The target is the bacterial enzyme 2-amino-4-hydroxy-6-hydroxymethyldihydropteridine pyrophosphokinase.

Target sequence: MNDDRFGTFGNASVSNDDSVFLGIGGNLGDRVAHLRHALWLLAQDCDDLTISPVYETPPWGDTDQPMFLNLVARGKTVLSPQLLLARVKAIEFEVGRRPTRRWGPRVIDIDILAMGRTIENGPDLAIPHALMHERGFVMVPLAELEPEWVHPVLGTSASLIAASLPDDARLGIKRTPIEIVWGVGR

Starting minibinder: MLTDAEMSRVLRRFFRAERRYQEAIDSGGGDSEEYRRARAEYEEAFEVLNRVYHREVALRLAAR

The two are predicted to dock like this:
């Protein structure tokens, strides 16, 4: 990764914005309640938490299971990538996620999609998320929330990535009218 | 405060335990000693991860 745009004072691309993007979904039990609970907990460590519309998306692998609800959240955090990952796992556990059979239904999944312009390629964590650009259930809601967000590795906007997805990556993905309110004053 | 490498080690322990528990479930689960051990190790690894997280956040807030 080379970011020559960031090499001088006065460059308009210089930002103190530590915006994080999180993919959140689940297909087991009261899906809306689980998403709301996760967002309420995330709001304790992320400022200015905002979400995309909620999408209903088909399950992968074992298709004999309920449809997912998916959304993308945007916020700001002072946590390091490793601490945010630890927080995400704690939140998943608190909402009710427990290991189950491989590719089975899940109470909640929270994925770190991006953290500003950070590129992390450790054995425990990849930022941006290694597969986000191939996933309709990620890129469709992300493009609606932040169409001009630029993927720091691909150099392409969220809207262009979403528009370029093959038909099968978008199949069955439907915007819902579900509104989630996760707390007073957030 | 932990370094990134130290925090990664705590995370790696948790993910390893989670994977072992997943594998035990996929192998049929139930009352086997292997299944019970894998579950206990997962629960312990989660407790460690959660405790470390809360301590690290508290330390960072105190330093502001």
């Amino acid at each position: 990764m080379n970011d020559d745009r960031f090499g001088t004072f006065g460059n308009a691309s210089v930002s103190n914005d530590d915006s994080v993007f999180l993919g959140i979904g689940g297909n087991l039990g009261d899906r809306v309640a689980h998403l709301r609970h996760a967002l309420w907990l995330l709001a304790q460590d992320c400022d200015d938490l905002t979400i995309s519309p909620v999408y209903e998306t088909p399950p992968w692998g074992d298709t004999d299971q309920p449809m997912f609800l998916n959304l993308v959240a945007r916020g700001k955090t002072v946590l390091s990538p490793q601490l945010l990952l630890a927080r995400v796992k704690a939140i998943e556990f608190e909402v009710g996620r427990r290991p189950t059979r491989r590719w089975g239904p899940r109470v909640i999944d929270i994925d770190i999609l991006a953290m500003g312009r950070t590129i992390e390629n450790g054995p425990d964590l990849a930022i941006p998320h290694a597969l986000m650009h191939e996933r309709g259930f990620v890129m469709v809601p992300l493009a609606e929330l932040e169409p001009e967000w630029v993927h720091p590795v691909l150099g392409t906007s969220a809207s262009l990535i979403a528009a370029s997805l093959p038909d099968d990556a978008r199949l069955g993905i439907k915007r819902t009218p579900i509104e989630i309110v996760w707390g007073v004053g957030r | 405060m932990l370094t990134d490498a130290e925090m990664s080690r705590v995370l790696r322990r948790f993910f390893r335990a989670e994977r072992r528990y997943q594998e035990a479930i996929d192998s049929g689960g139930g009352d086997s000693e292997e299944y019970r051990r894998a579950r206990a190790e997962y629960e312990e690894a989660f407790e460690v991860l959660n405790r470390v997280y809360h301590r690290e956040v508290a330390l960072r807030l105190a330093a502001r």

All structures and binding effects described here are computed predictions, not experimental measurements.

The first mutant, Y42G, is predicted to be very harmful. Tyr42, on the binder's second helix, rests against the target's Phe93 and Pro99, whereas glycine reaches neither. The binder's Asp26 also loses its hydrogen bond to the backbone of target Arg102. Removing the ring probably uncovers a hydrophobic patch, and glycine may loosen the helix. The starting design remains the current lead.

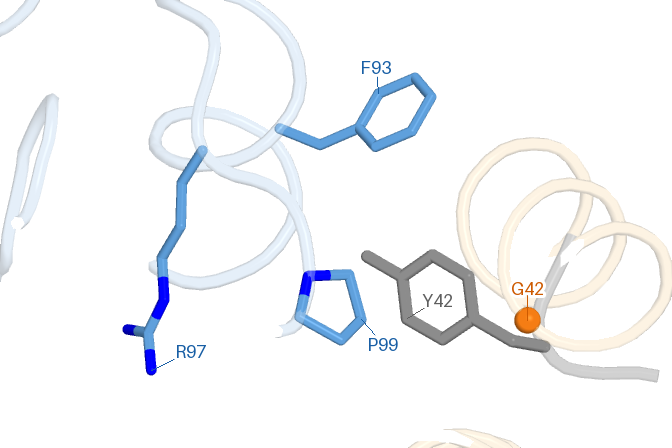
Y42G near the target's Phe93, Arg97 and Pro99, with the old side chain gray, the new one orange and target residues blue. Each close-up shows one of several predicted models, with close polar atoms joined by dashes; the text follows the consensus of the predictions, so the two can differ.

F46I, one turn further along, is predicted to be helpful. Phenylalanine touches the target's Ala90 and Phe93; isoleucine keeps only Phe93, while the binder's Tyr53 settles against target Asp45. A smaller hydrophobic side chain may let the helices fit together more comfortably. This mutant becomes the current lead.

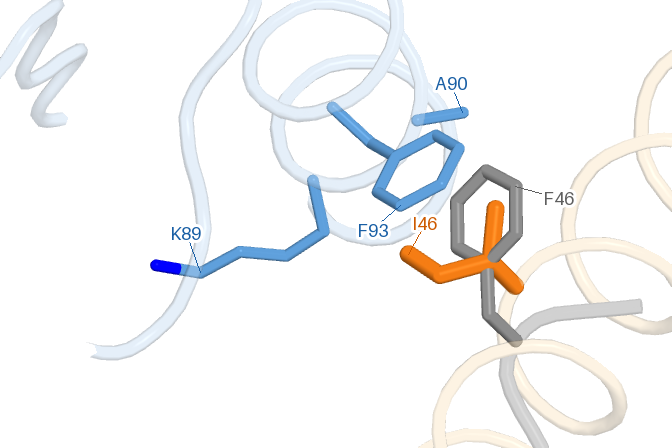
F46I beside the target's Lys89, Ala90 and Phe93.

The prediction for M7F is strongly harmful. On the binder's first helix, both side chains lie against the target's Gln82 and Leu83, so the contacts do not explain the loss. Possibly a rigid ring fits less well than flexible methionine.

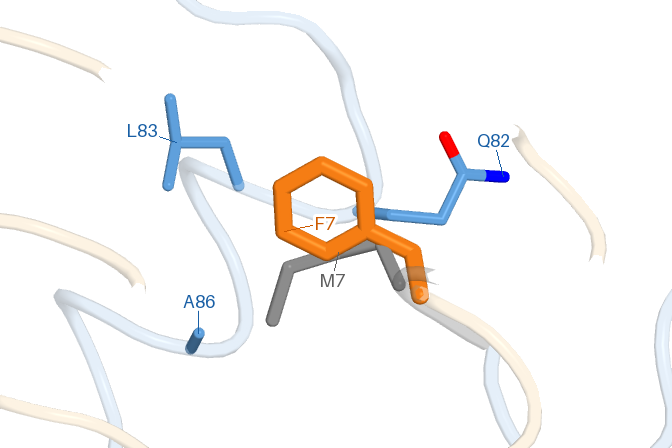
M7F with target residues Gln82, Leu83 and Ala86.

M7W/L11Q/D26W/Y42W is also predicted to do great harm. The model cannot place this mutant reliably, so its contacts are unknown. In the current lead, Met7 and Leu11 together cover the target's Gln82, Leu83, Leu85 and Ala86, Asp26 bonds to its Arg102 backbone, and Tyr42 meets its Phe93 and Pro99. Added bulk and lost hydrophobicity are both plausible causes.

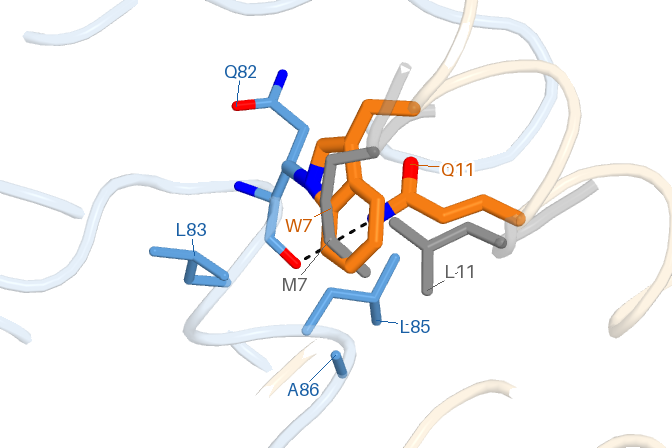
L11Q and M7W near the target's Gln82, Leu83, Leu85 and Ala86.

For D4N/M7F/I46T/N50I, the predicted effect is again very harmful. Asn4 gives up a marginal contact, Thr46 still meets the target's Phe93, and Ile50 and Phe7 add packing against its Ala90 and Ala86, respectively. The binder's Tyr53 no longer leans on target Asp45. Since M7F is damaging alone, the other mutations cannot be judged here.

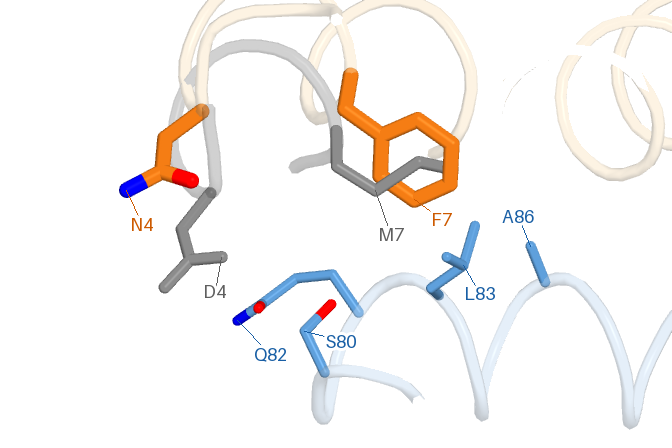
M7F and D4N alongside the target's Ser80, Gln82, Leu83 and Ala86.

G29P is predicted to be harmless, with no appreciable change. Neither residue engages the target from this binder loop, which appears to tolerate the more rigid proline. The current lead keeps Gly29.

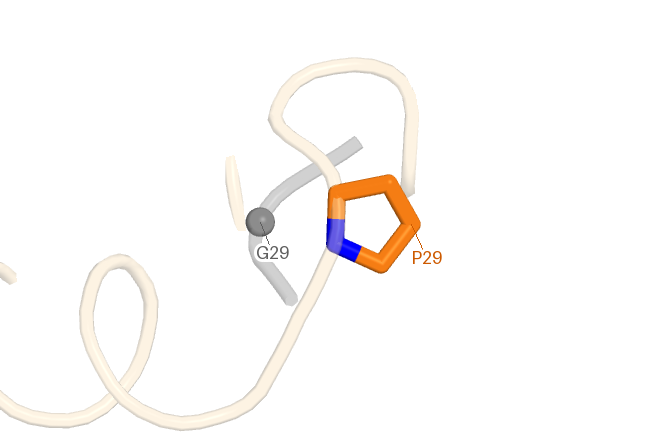
G29P, with no target residue close enough to be drawn.

The combination R12S/H54L/V57K/R60L is predicted to be helpful. Ser12 hydrogen-bonds to the target's Asp124, which arginine only grazed. Lys57, replacing a valine with no partner, forms a salt bridge with target Asp45 and a hydrogen bond to the Gln44 backbone. Leu60 nestles against target Leu79, while position 54 stays out of contact. The binder's Tyr53 trades packing with target Leu83 for a hydrogen bond to Arg87. Matching charge to charge and leucine to leucine makes chemical sense, although no mutation can be credited individually. All four pass into the current lead.

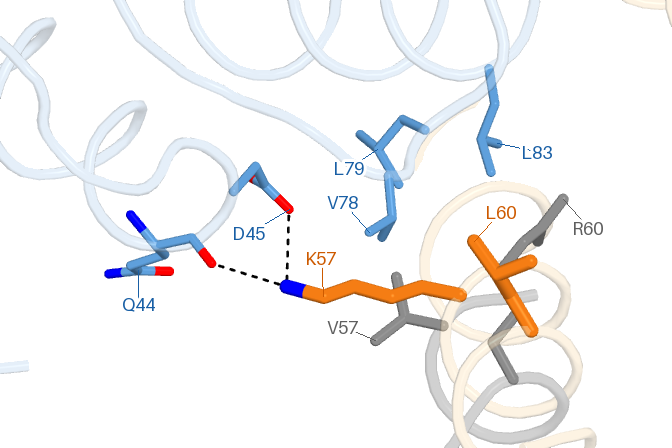
V57K and R60L with the target's Gln44, Asp45, Val78, Leu79 and Leu83.

Y21L/N50K/Y53E/E56F comes out as harmful in the prediction. Leu21 and Phe56 retain contact with the target's Pro99 and Leu83, respectively, and Lys50 only brushes the surface. Glu53 forms a salt bridge with target Arg87 but abandons Asp45, and the binder's Lys57 loses its bond to the Gln44 backbone. A carboxylate near the acidic Asp45 may offset the new ion pair.

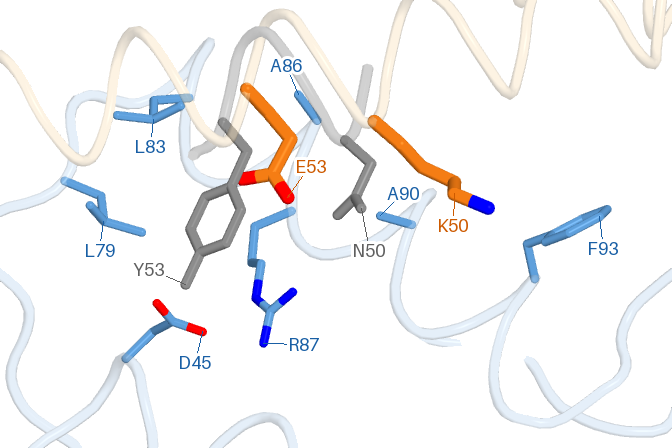
Y53E and N50K near target residues including Asp45, Arg87, Ala90 and Phe93.

Severe harm is predicted for F14I/Y42E/Y53F/L60F. The binder sits differently: Ile14 hardly reaches the target's Lys89, Phe53 lies against Leu79, Leu83 and Arg87, and Phe60 moves from Leu79 to Leu83. The binder's Glu42 and Tyr21 both lack contact with target Pro99, and its Gln22 no longer bonds to the Thr100 backbone. New polar contacts elsewhere do not compensate. As with Y42G, losing the ring at position 42 may weaken the hold on this target loop.

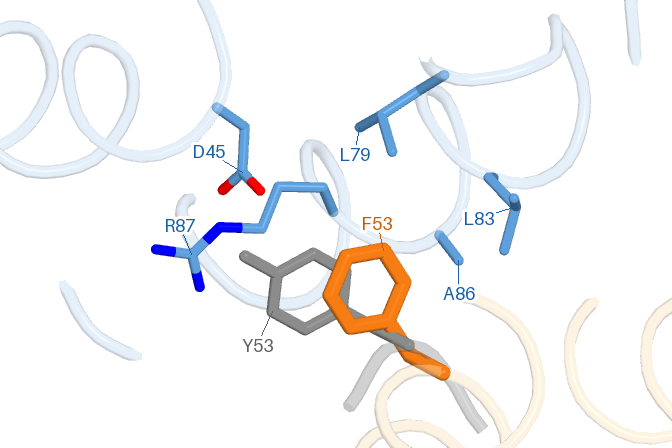
Y53F among the target's Asp45, Leu79, Leu83, Ala86 and Arg87.

F14M/D26Q/L49Q/E56R is predicted to be harmful. Met14 and Arg56 keep their predecessors' partners, and Gln49 adds a hydrogen bond to the backbone of target Ala86. However, Gln26 merely touches target Arg102 without bonding to its backbone, and the binder's Tyr53 and Lys57 lose hydrogen bonds to target Arg87 and Gln44. These losses may outweigh the gain.

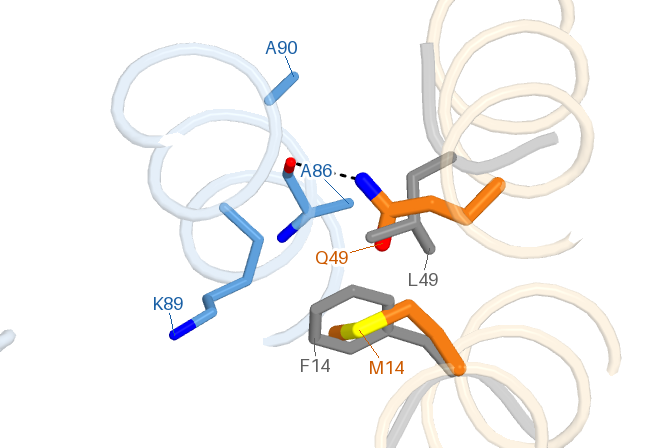
L49Q and F14M beside the target's Ala86, Lys89 and Ala90.

On its own, Y53F is predicted to be harmless, ranking about level with the current lead, which keeps tyrosine. Without the hydroxyl, the hydrogen bonds to the target's Asp45 and Arg87 disappear, and the ring lies against Leu79, Leu83 and Arg87. Hydrophobic packing apparently substitutes for the polar contacts, suggesting that the other mutations drive the loss in F14I/Y42E/Y53F/L60F.

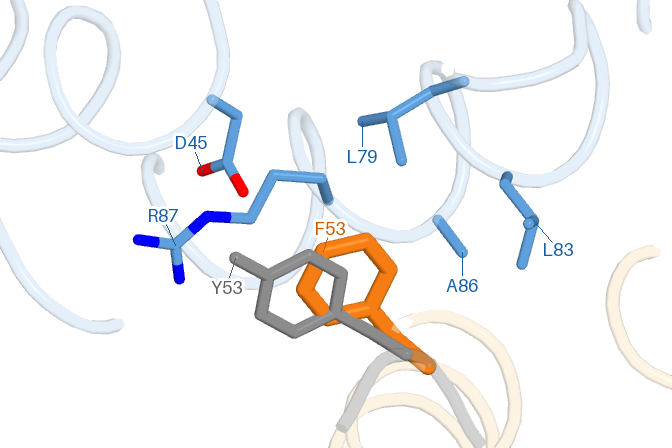
Y53F with the target's Asp45, Leu79, Leu83, Ala86 and Arg87.

The single mutation E56M is predicted to be harmful. Methionine touches the target's Leu83 just as glutamate does. Elsewhere, the binder's Asp4 and Met7 gain contacts, while its Tyr53 stops packing against target Asp45. These changes offer no clear explanation, but a hydrophobic neighbor evidently does not guarantee that a nonpolar replacement will help.

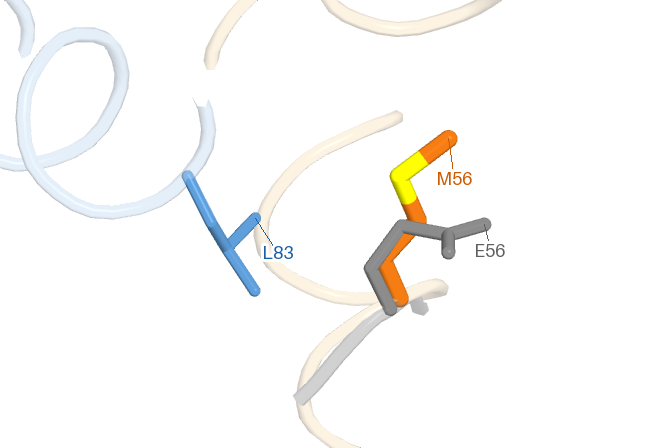
E56M next to the target's Leu83.

With S12R/F15L/Y53F/L60Y, the predicted harm is large. Arg12 forms a salt bridge with the target's Asp124, Tyr60 leaves Leu79 to bond with the Val78 backbone, and Phe53 packs as it does alone. Leu15 retains target Asp124 but misses Leu85 and Lys89, both of which phenylalanine reaches. That lost coverage is a plausible cause, though not an isolated one.

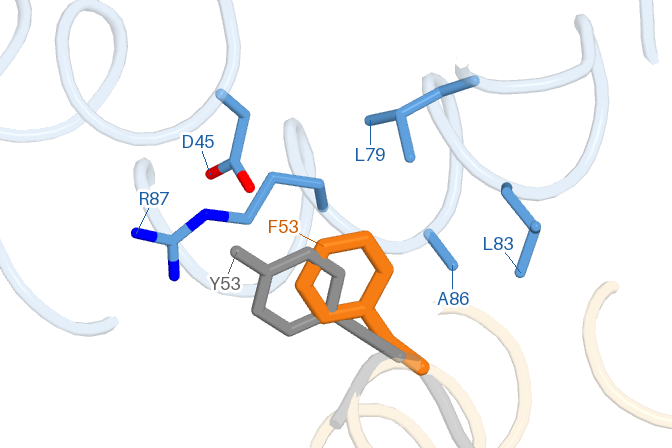
Y53F surrounded by the target's Asp45, Leu79, Leu83, Ala86 and Arg87.

D4L/F14L/L49F/E56L is predicted to have a harmful effect. Phe49 extends beyond the target's Ala86 to Arg87 and Ala90, Leu14 switches from Lys89 to Ala86, Leu56 scarcely meets Leu83, and Leu4 has no lasting partner. The binder is displaced, and its Leu11 parts from target Leu85 and Ala86. Extra bulk at position 49 may disturb the fit between the helices.

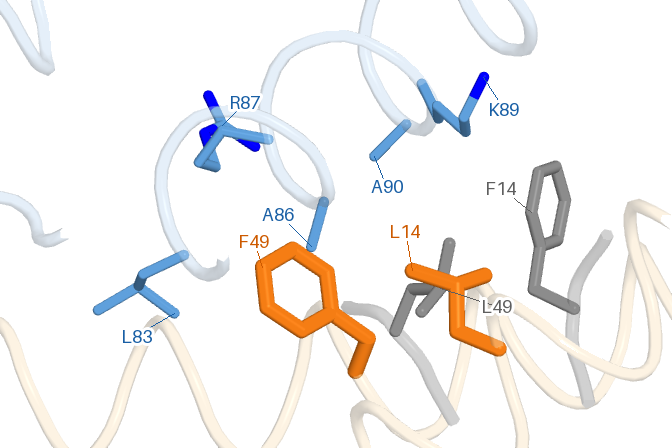
L49F and F14L near the target's Leu83, Ala86, Arg87, Lys89 and Ala90.

A63S is predicted to be harmless, making little difference. Near the binder's C terminus, neither alanine nor serine holds a contact with the target, and the current lead is unchanged.

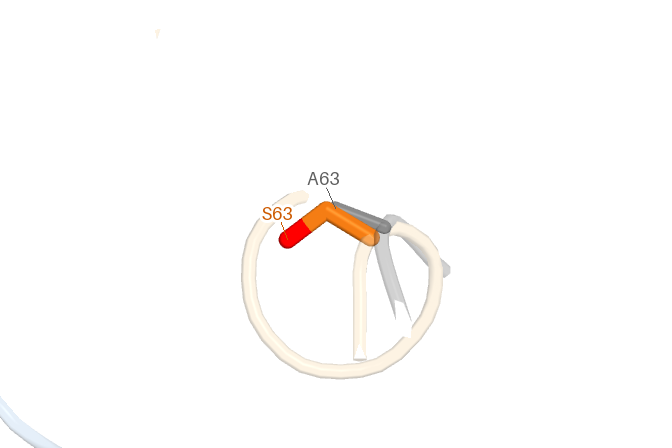
A63S, with no target residue near enough to be shown.

The best design overall therefore carries R12S/F46I/H54L/V57K/R60L. It ranks far above the starting design in the predictions, and its interface is modelled with confidence.

Final sequence: MLTDAEMSRVLSRFFRAERRYQEAIDSGGGDSEEYRRARAEYEEAIEVLNRVYLREKALLLAAR

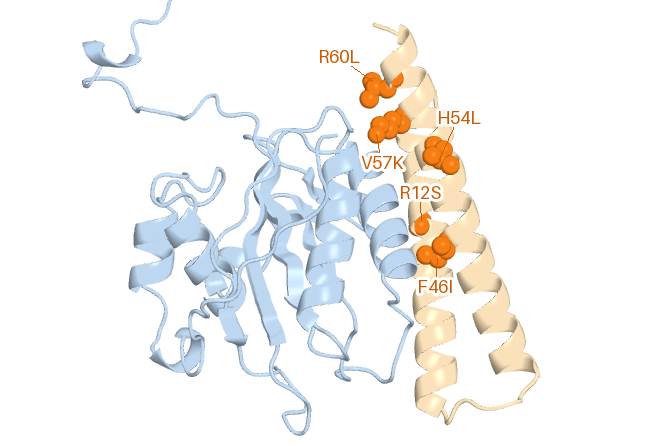
The final complex, with the target pale blue, the binder pale orange and side chains that differ from the start as orange spheres.

The predictions favor a binder that covers the target helix from Gln82 to Phe93 with well-fitted, largely hydrophobic side chains. Single mutations support flexible Met7, compact Ile46 and the ring of Tyr42, which spans target Phe93 and Pro99. They also favor glutamate over methionine at binder position 56 and accept either tyrosine or phenylalanine at 53. The binder's Leu11, Phe14, Phe15 and Leu49 complete this surface, although they are varied only in combinations.

Around it, the favored design places a small hydrogen-bonding Ser12 at target Asp124, a positive Lys57 at Asp45 and an aliphatic Leu60 at Leu79, all supported only as a group. The binder's Tyr21 and Ile25 rest on target Pro99, while its Gln22 and Asp26 bond to the backbone of Thr100 and Arg102. The predictions argue against a bulky ring at binder position 7, against stripping the side chain from position 42, and against accepting a new salt bridge or hydrogen bond at the expense of the existing fit.